Reshaping a nanobody against a Desulfobotulus nickel transport protein

The starting design is a 115-residue nanobody that sits across the beta strands of a nickel transport protein from Desulfobotulus, making contact mainly through CDR2. All structures and outcomes here are computed predictions, and no binding was measured.

Target sequence: MKFRKLLTVPLAIGFMSLPLTAMAHTPLFSCFDNADGTIYCEGGFSDGSTAAGVPVIVKNGKGEEIQRLVLSRTSDIEFEKPKGNYSVLFDGGEGHRIEIPGSQIFE

Starting nanobody: EVQLVESGGGLVQAGESLRLSCAASGSIFGIGQVGWYRQPPGKQREGVAAISIFGKTAYAESVKGRFAISKANAKNTVYLQMNSLRPEDTAVYYCKVLLGATQYWGQGTQVTVSS

The two are predicted to dock like this:
Amino acid sequence: MKFRKLLTVPLAIGFMSLPLTAMAHTPLFSCFDNADGTIYCEGGFSDGSTAAGVPVIVKNGKGEEIQRLVLSRTSDIEFEKPKGNYSVLFDGGEGHRIEIPGSQIFE
Amino acid sequence: EVQLVESGGGLVQAGESLRLSCAASGSIFGIGQVGWYRQPPGKQREGVAAISIFGKTAYAESVKGRFAISKANAKNTVYLQMNSLRPEDTAVYYCKVLLGATQYWGQGTQVTVSS
């Protein structure tokens, strides 16, 4: 006696992900010279995530670190303008760094 | 690749207004700080106004209160409203975008202010 069992096709969970279009996670960083001896910088990411706590490194003209700061809870910071040539590094980690030369900072 | 095109320049009389536009070709994702610069005849290029990614503005002292920078992200466009123009404002005006570590410059638009 042969019983043919009705094979229920297993409902594969065919809900698994269409490829999601990934939002770009590109660092954003802007600085202004306040013209009162201070520099103002603000940061973020293109996907809308916060840059709070991201390190900001100020370097001299030789590329040596002279200040190490972090972006505030509002993703900004203000620091004393260095004497001589300098740059400002937003250090969001591997692949998420922006270095702005002081000569390109608008005053 | 981002390309920038300035428009709205021309010849005006002292005391008149002009509105410059800087249009970006392609996507505005990652558009950084935008600046307007000018080069007066026989002089070096100088900063005029800037707007950050987050909308903070800065101005050269010589244009403060007369010029206003703004942006319309939905139009991929940045504007420079120039009021109370003076002969000293005569220059080629350029827009620049600093996107990450990369600068993009427009080709410039001539503004001429006669007395």

Numbering runs sequentially along each chain, not by an antibody scheme. The nanobody's Gln33, Ala50, Ser52, Lys56 and Ala58 surround target Phe32, while its Tyr37, Ala50 and Ala58 meet target Phe106. Nanobody Phe54 covers target Leu28, Glu42, Gly43 and Gly44, and CDR3 reaches target Ile100 and Gln104. Every replacement is made in the nanobody, starting from the best design so far, called the parent.

1. What do Phe54→Gly and Leu98→Gly do together? Phe54 lies over target Leu28 and Glu42 through Gly44, and Leu98 rests on target Ile100 and Gln104. Result: The variant is a far poorer predicted binder, with no reliable placement on the target. Stripping two hydrophobic side chains probably removes too much packing, though their separate costs are unknown.

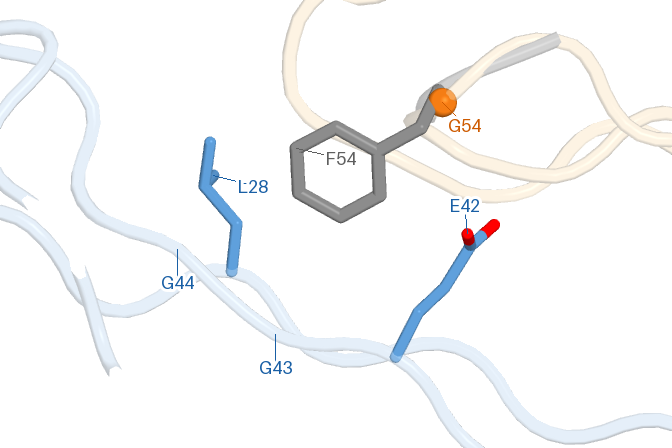
Phe54→Gly overlaid on the parent's pose, with the old side chain gray, the new residue orange, and target Leu28, Glu42, Gly43 and Gly44 blue. These views use one predicted model apiece and draw its polar contacts as dashes; a bond that most other predictions lack is treated as absent in the text.

2. How does Ser52→Tyr fare? This CDR2 serine touches target Phe32 and hydrogen-bonds to target Glu42. Result: It underperforms badly in silico, and no convincing complex emerges. A large ring probably cannot fit where the serine sits.

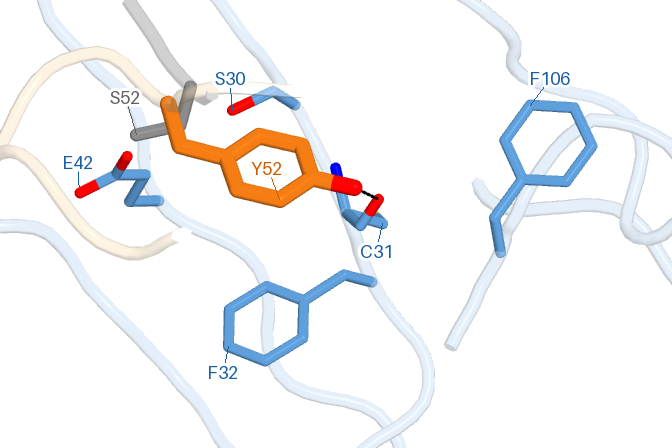
Ser52→Tyr beside target Ser30, Phe32 and Glu42.

3. What about Ile53→Met with Thr57→Ser? In CDR2, Ile53 contacts target Leu28 and makes a backbone hydrogen bond to target Ser30, while Thr57 only grazes target Phe32. Result: The pair is predicted to be harmful. Met53 touches target Leu28 and Gly43, and its backbone bond moves to target Glu42. Ser57 makes no lasting contact. Nanobody Phe54 loses target Gly43, so methionine may disturb its neighbor's seating, despite new hydrogen bonds nearby.

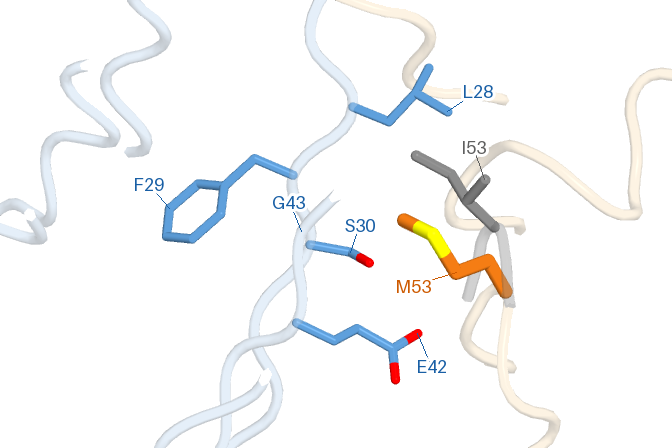
Ile53→Met with target Leu28, Ser30, Glu42 and Gly43.

4. Does Phe54→Tyr make a difference? It adds a hydroxyl to the ring covering target Leu28 and Glu42 through Gly44. Result: The replacement is predicted to be harmless, and the parent stays. Tyr54 hydrogen-bonds to target Glu42 and Gly43 but leaves Leu28 and Gly44. Polar gains seem to offset lost packing.

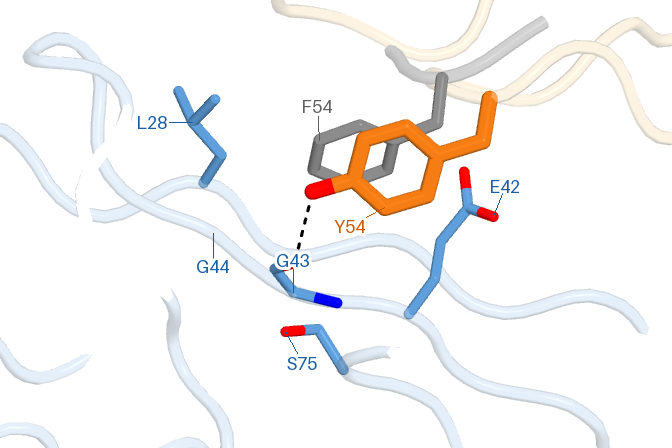
Phe54→Tyr with target Leu28, Glu42, Gly43 and Gly44.

5. What happens with Ser52→Asn? An amide takes the place of the hydroxyl bonded to target Glu42, next to target Phe32. Result: This is a much poorer predicted binder, and its position is uncertain. No contacts are available to explain why so modest a change costs so much in this parent.

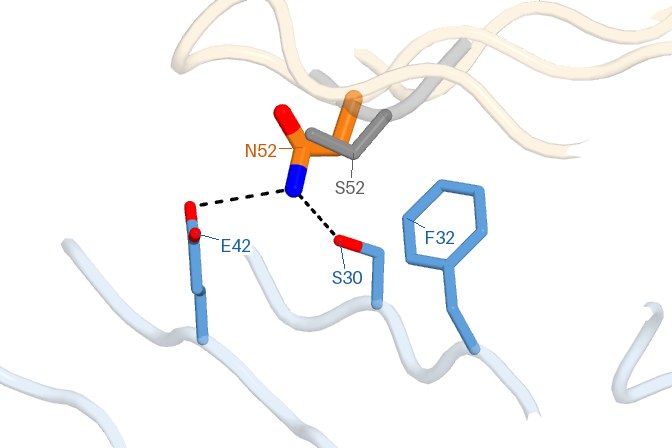
Ser52→Asn near target Ser30, Phe32 and Glu42.

6. How does the interface respond to Ala50→Thr? The alanine's methyl group, in CDR2, meets target Phe32 and Phe106. Result: The variant underperforms severely in silico and finds no dependable fit. The space beside those rings may be too tight for a branched, polar side chain.

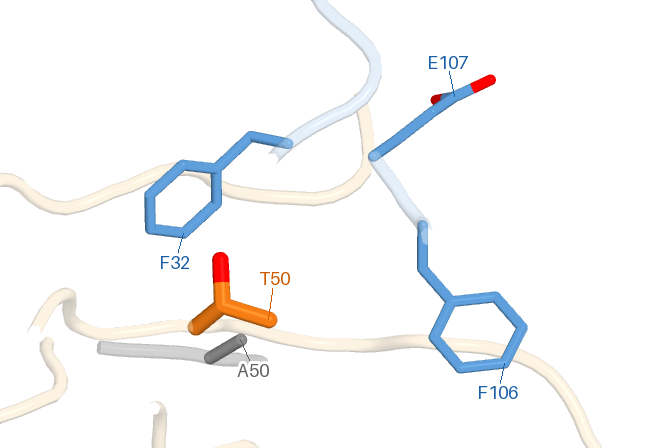
Ala50→Thr beside target Phe32 and Phe106.

7. What follows from Ser52→Arg plus Lys56→Pro? Ser52 contacts target Phe32 and Glu42, and Lys56 lies along target Phe32 and Tyr40. Result: The combination is predicted to be very harmful, leaving the complex unresolved. Arginine could crowd the site, proline could distort CDR2, or both.

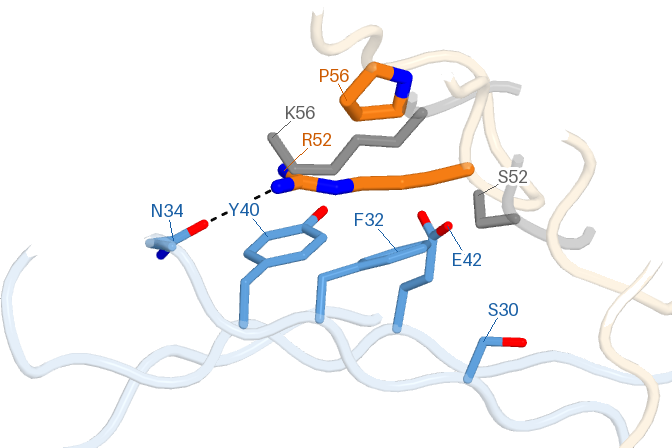
Ser52→Arg and Lys56→Pro with target Phe32, Tyr40 and Glu42.

8. How do Phe54→Ile and Tyr59→Trp compare with the parent? Phe54 covers the patch around target Gly43, whereas Tyr59 hardly reaches target Phe106. Result: They give a far poorer predicted binder, without a trustworthy orientation. Branched isoleucine may match the flat glycine surface less well than a ring, but Trp59 could also be responsible.

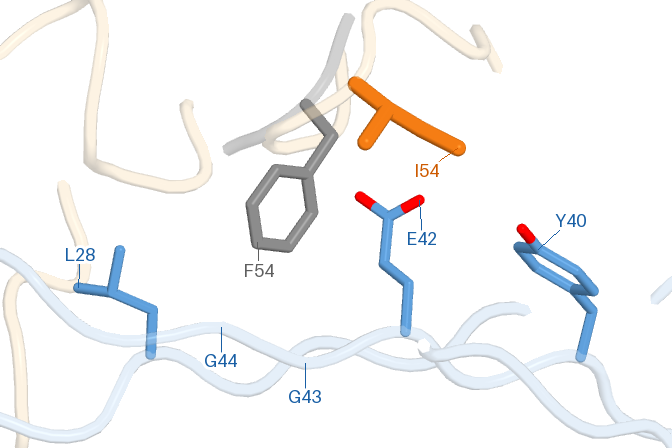
Phe54→Ile with target Leu28, Glu42, Gly43 and Gly44.

9. What does Ala101→Lys do in CDR3? The alanine just brushes target Ile98 and Glu99. Result: The variant ties with the parent in silico and is not kept. Lys101 forms a salt bridge with target Glu99 and touches target Pro101. The cost of desolvating the charges may cancel the gain.

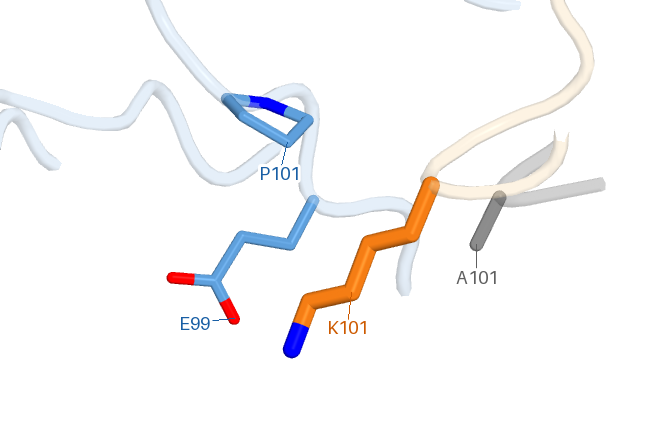
Ala101→Lys beside target Glu99 and Pro101.

10. What is the effect of Phe54→Trp? It enlarges the ring facing target Leu28 and Glu42 through Gly44. Result: The variant outperforms the parent in silico and replaces it. Trp54 meets the same residues, although nanobody Ile53 loses its backbone bond to target Ser30. Glycines leave the target's backbone exposed, and a broad indole probably covers it more fully.

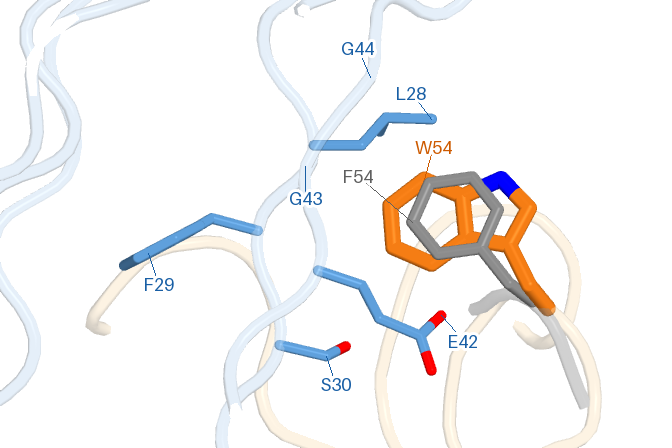
Phe54→Trp with target Leu28, Glu42, Gly43 and Gly44.

11. How does CDR3 take Gly100→Leu with Gln103→Ser? In this parent, Gly100 skims target Ile98 and Ile100, and Gln103 lightly contacts target Gln104. Result: The pair is predicted to be strongly harmful, and the nanobody has no settled position. The loop may need glycine's small size or flexibility, though neither replacement is tested alone.

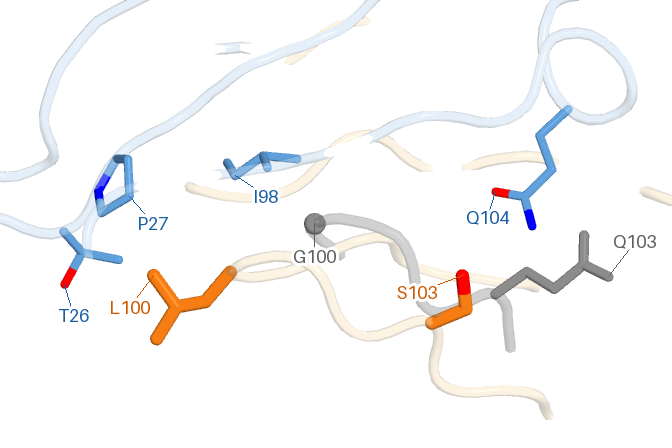
Gly100→Leu and Gln103→Ser near target Ile98 and Gln104.

12. What comes of Ala58→Arg with Ala101→Ser? Ala58 sits against target Phe32 and Phe106, while Ala101 is at the fringe of target Ile98, Glu99 and Gln104. Result: This is a better predicted binder and becomes the parent. Arg58 keeps both aromatic contacts and hydrogen-bonds to target Asn34, and Ser101 bonds to the backbone of target Glu99. Nanobody Lys56 gains a salt bridge to target Glu42, and nanobody Lys96 bonds to the backbone of target Gln104. Adding polar links while preserving packing is the likely benefit, but neither replacement can take sole credit.

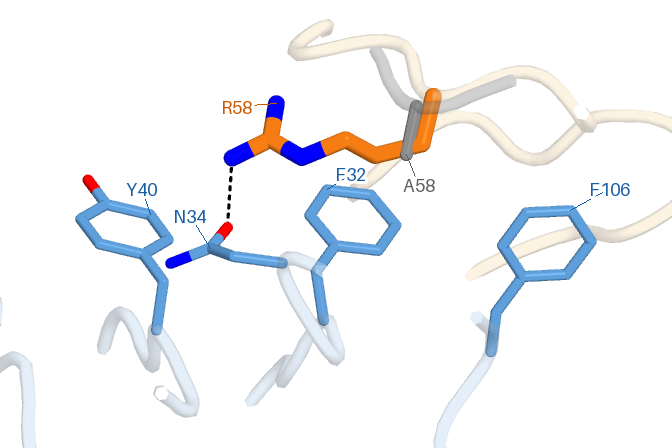
Ala58→Arg among target Phe32, Asn34, Tyr40 and Phe106.

13. Do Lys96→Asn and Ser101→Asn change matters? The old residues hydrogen-bond to the target backbone at Gln104 and Glu99, respectively. Result: Predicted binding is about the same, so the parent stays. Asn101 preserves its bond, while Asn96 makes no consistent contact, suggesting that the Lys96 bond is dispensable.

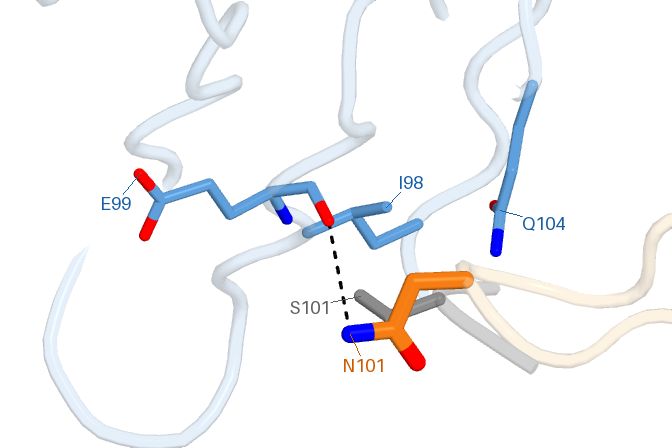
Ser101→Asn near target Ile98, Glu99 and Gln104.

14. Where does Arg58→Ile lead? The arginine lies against target Phe32 and Phe106 and bonds to target Asn34. Result: Isoleucine underperforms in silico. It still touches both rings, but the Asn34 bond disappears, as does the bridge from nanobody Lys56 to target Glu42. Arginine apparently supplies more than hydrophobic contact.

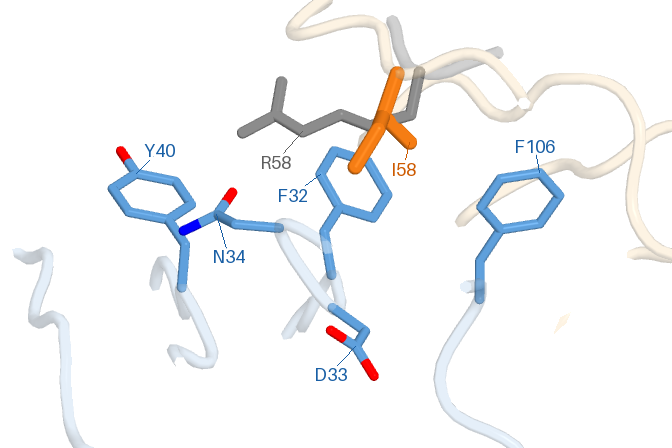
Arg58→Ile with target Phe32, Asn34 and Phe106.

15. What about Ile31→Phe with Ser101→Phe? Ile31, in CDR1, leans on target Leu28, and Ser101 bonds to the backbone of target Glu99. Result: The variant is a much poorer predicted binder and cannot be placed reliably. Phenylalanine cannot hydrogen-bond as a hydroxyl does, and either new ring might crowd the interface.

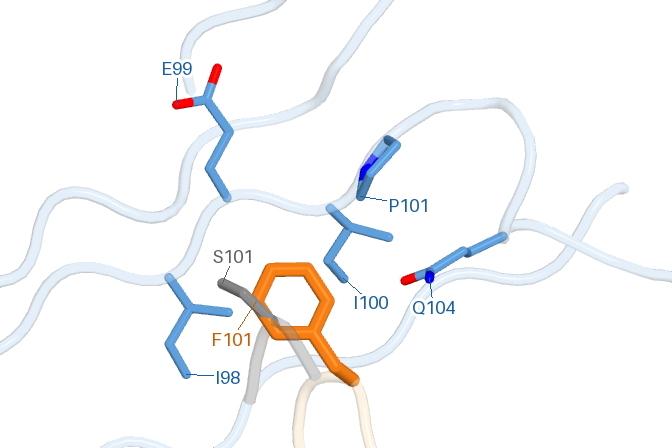
Ser101→Phe beside target Ile98, Glu99 and Ile100.

16. How do Ile51→Leu and Ser101→Met fare? Ile51, in CDR2, has only marginal contact with target Phe32, while Ser101 holds the backbone of target Glu99. Result: Together they underperform heavily in silico, with no well-defined complex. Losing the polar group at 101 may matter, as may a change in how residue 51 supports CDR2.

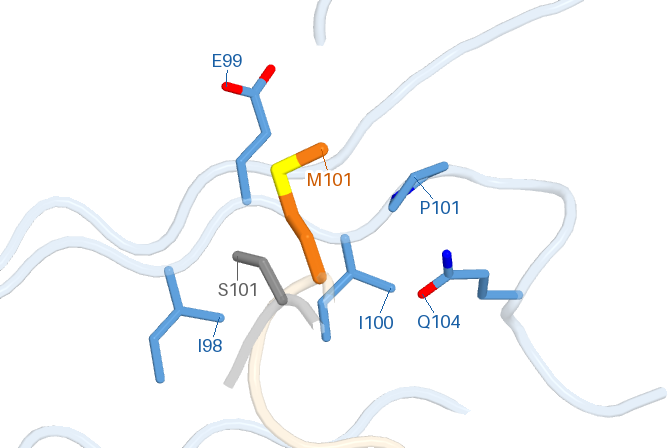
Ser101→Met overlaid on the parent's pose, near target Ile98, Glu99 and Ile100.

17. What do Trp54→Tyr and Arg58→Lys do? Trp54 spans target Leu28 and Glu42 through Gly44, and Arg58 contacts target Phe32, Phe106 and Asn34. Result: The pair is predicted to be harmful. Tyr54 again trades target Leu28 and Gly44 for hydrogen bonds, and Lys58 keeps the rings but misses Asn34. Polar links from nanobody Gln33, Lys56 and Lys96 also vanish. Both replacements plausibly contribute.

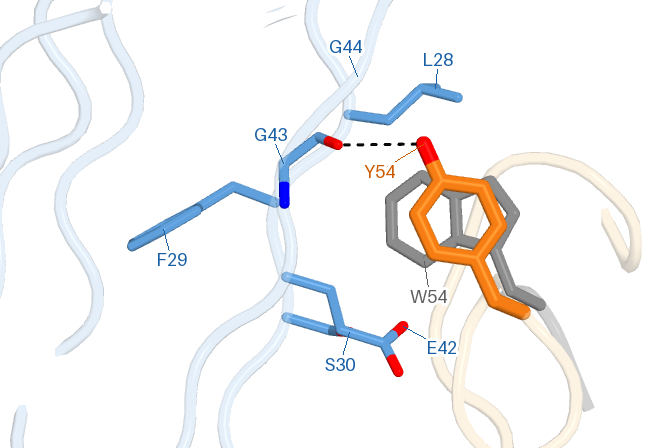
Trp54→Tyr with target Leu28, Glu42, Gly43 and Gly44.

18. What happens when Ser52→Asn accompanies Gln103→Ser? Ser52 touches target Phe32 and bonds to target Glu42, and Gln103 rests against target Gln104. Result: The variant outperforms the parent in silico, and both replacements are kept. Asn52 retains the serine's contacts, while Ser103 hydrogen-bonds to target Gln104. That bond may help, but the contacts do not explain the contrast with variant 5. Asn52 presumably depends on the other replacements now present.

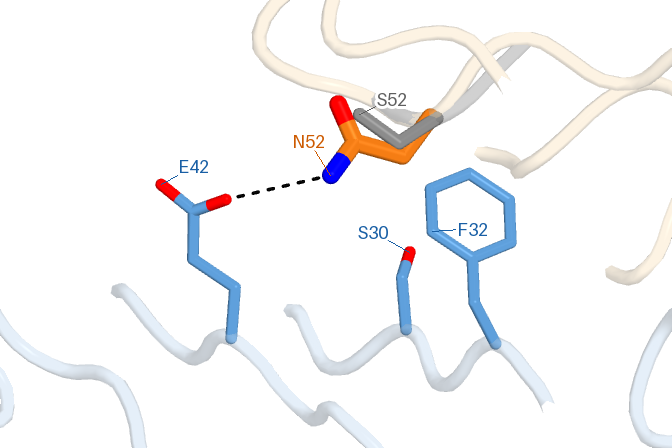
Ser52→Asn with target Ser30, Phe32 and Glu42.

Variant 18 is the best design overall and a far better predicted binder than the start, with a confidently modelled interface. It carries Ser52→Asn, Phe54→Trp, Ala58→Arg, Ala101→Ser and Gln103→Ser.

Final nanobody: EVQLVESGGGLVQAGESLRLSCAASGSIFGIGQVGWYRQPPGKQREGVAAINIWGKTRYAESVKGRFAISKANAKNTVYLQMNSLRPEDTAVYYCKVLLGSTSYWGQGTQVTVSS

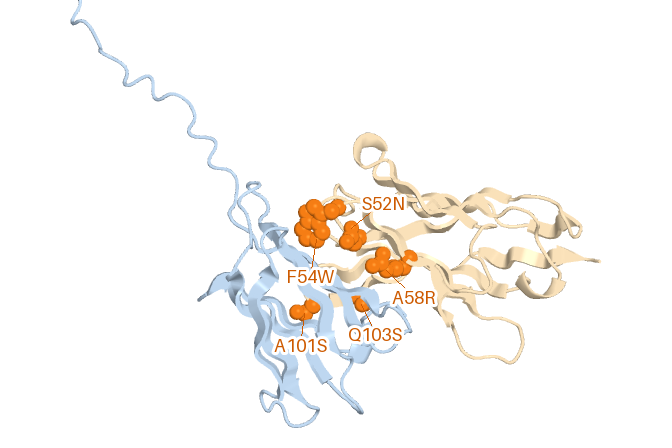
The final complex, with the target pale blue, the nanobody pale orange, and side chains that differ from the start as orange spheres.

The predictions favor an interface carried by CDR2. Nanobody position 54 does best with a broad aromatic, tryptophan, over target Leu28, Gly43 and Gly44. Position 58 favors arginine, which lies against target Phe32 and Phe106, reaches target Asn34, and accompanies the salt bridge from nanobody Lys56 to target Glu42. Compact residues suit the space beside target Phe32: alanine at 50, and serine or, depending on context, asparagine at 52. In CDR3, the favored design keeps Leu98 against target Ile100 and has small hydrogen-bonding side chains at 101 and 103.

The predictions argue against threonine at nanobody position 50, bulk at 52 and isoleucine at 58. More tentatively, because the evidence comes from paired replacements, they disfavor removing the ring at 54, putting leucine at 100, or placing a large hydrophobic side chain at 101.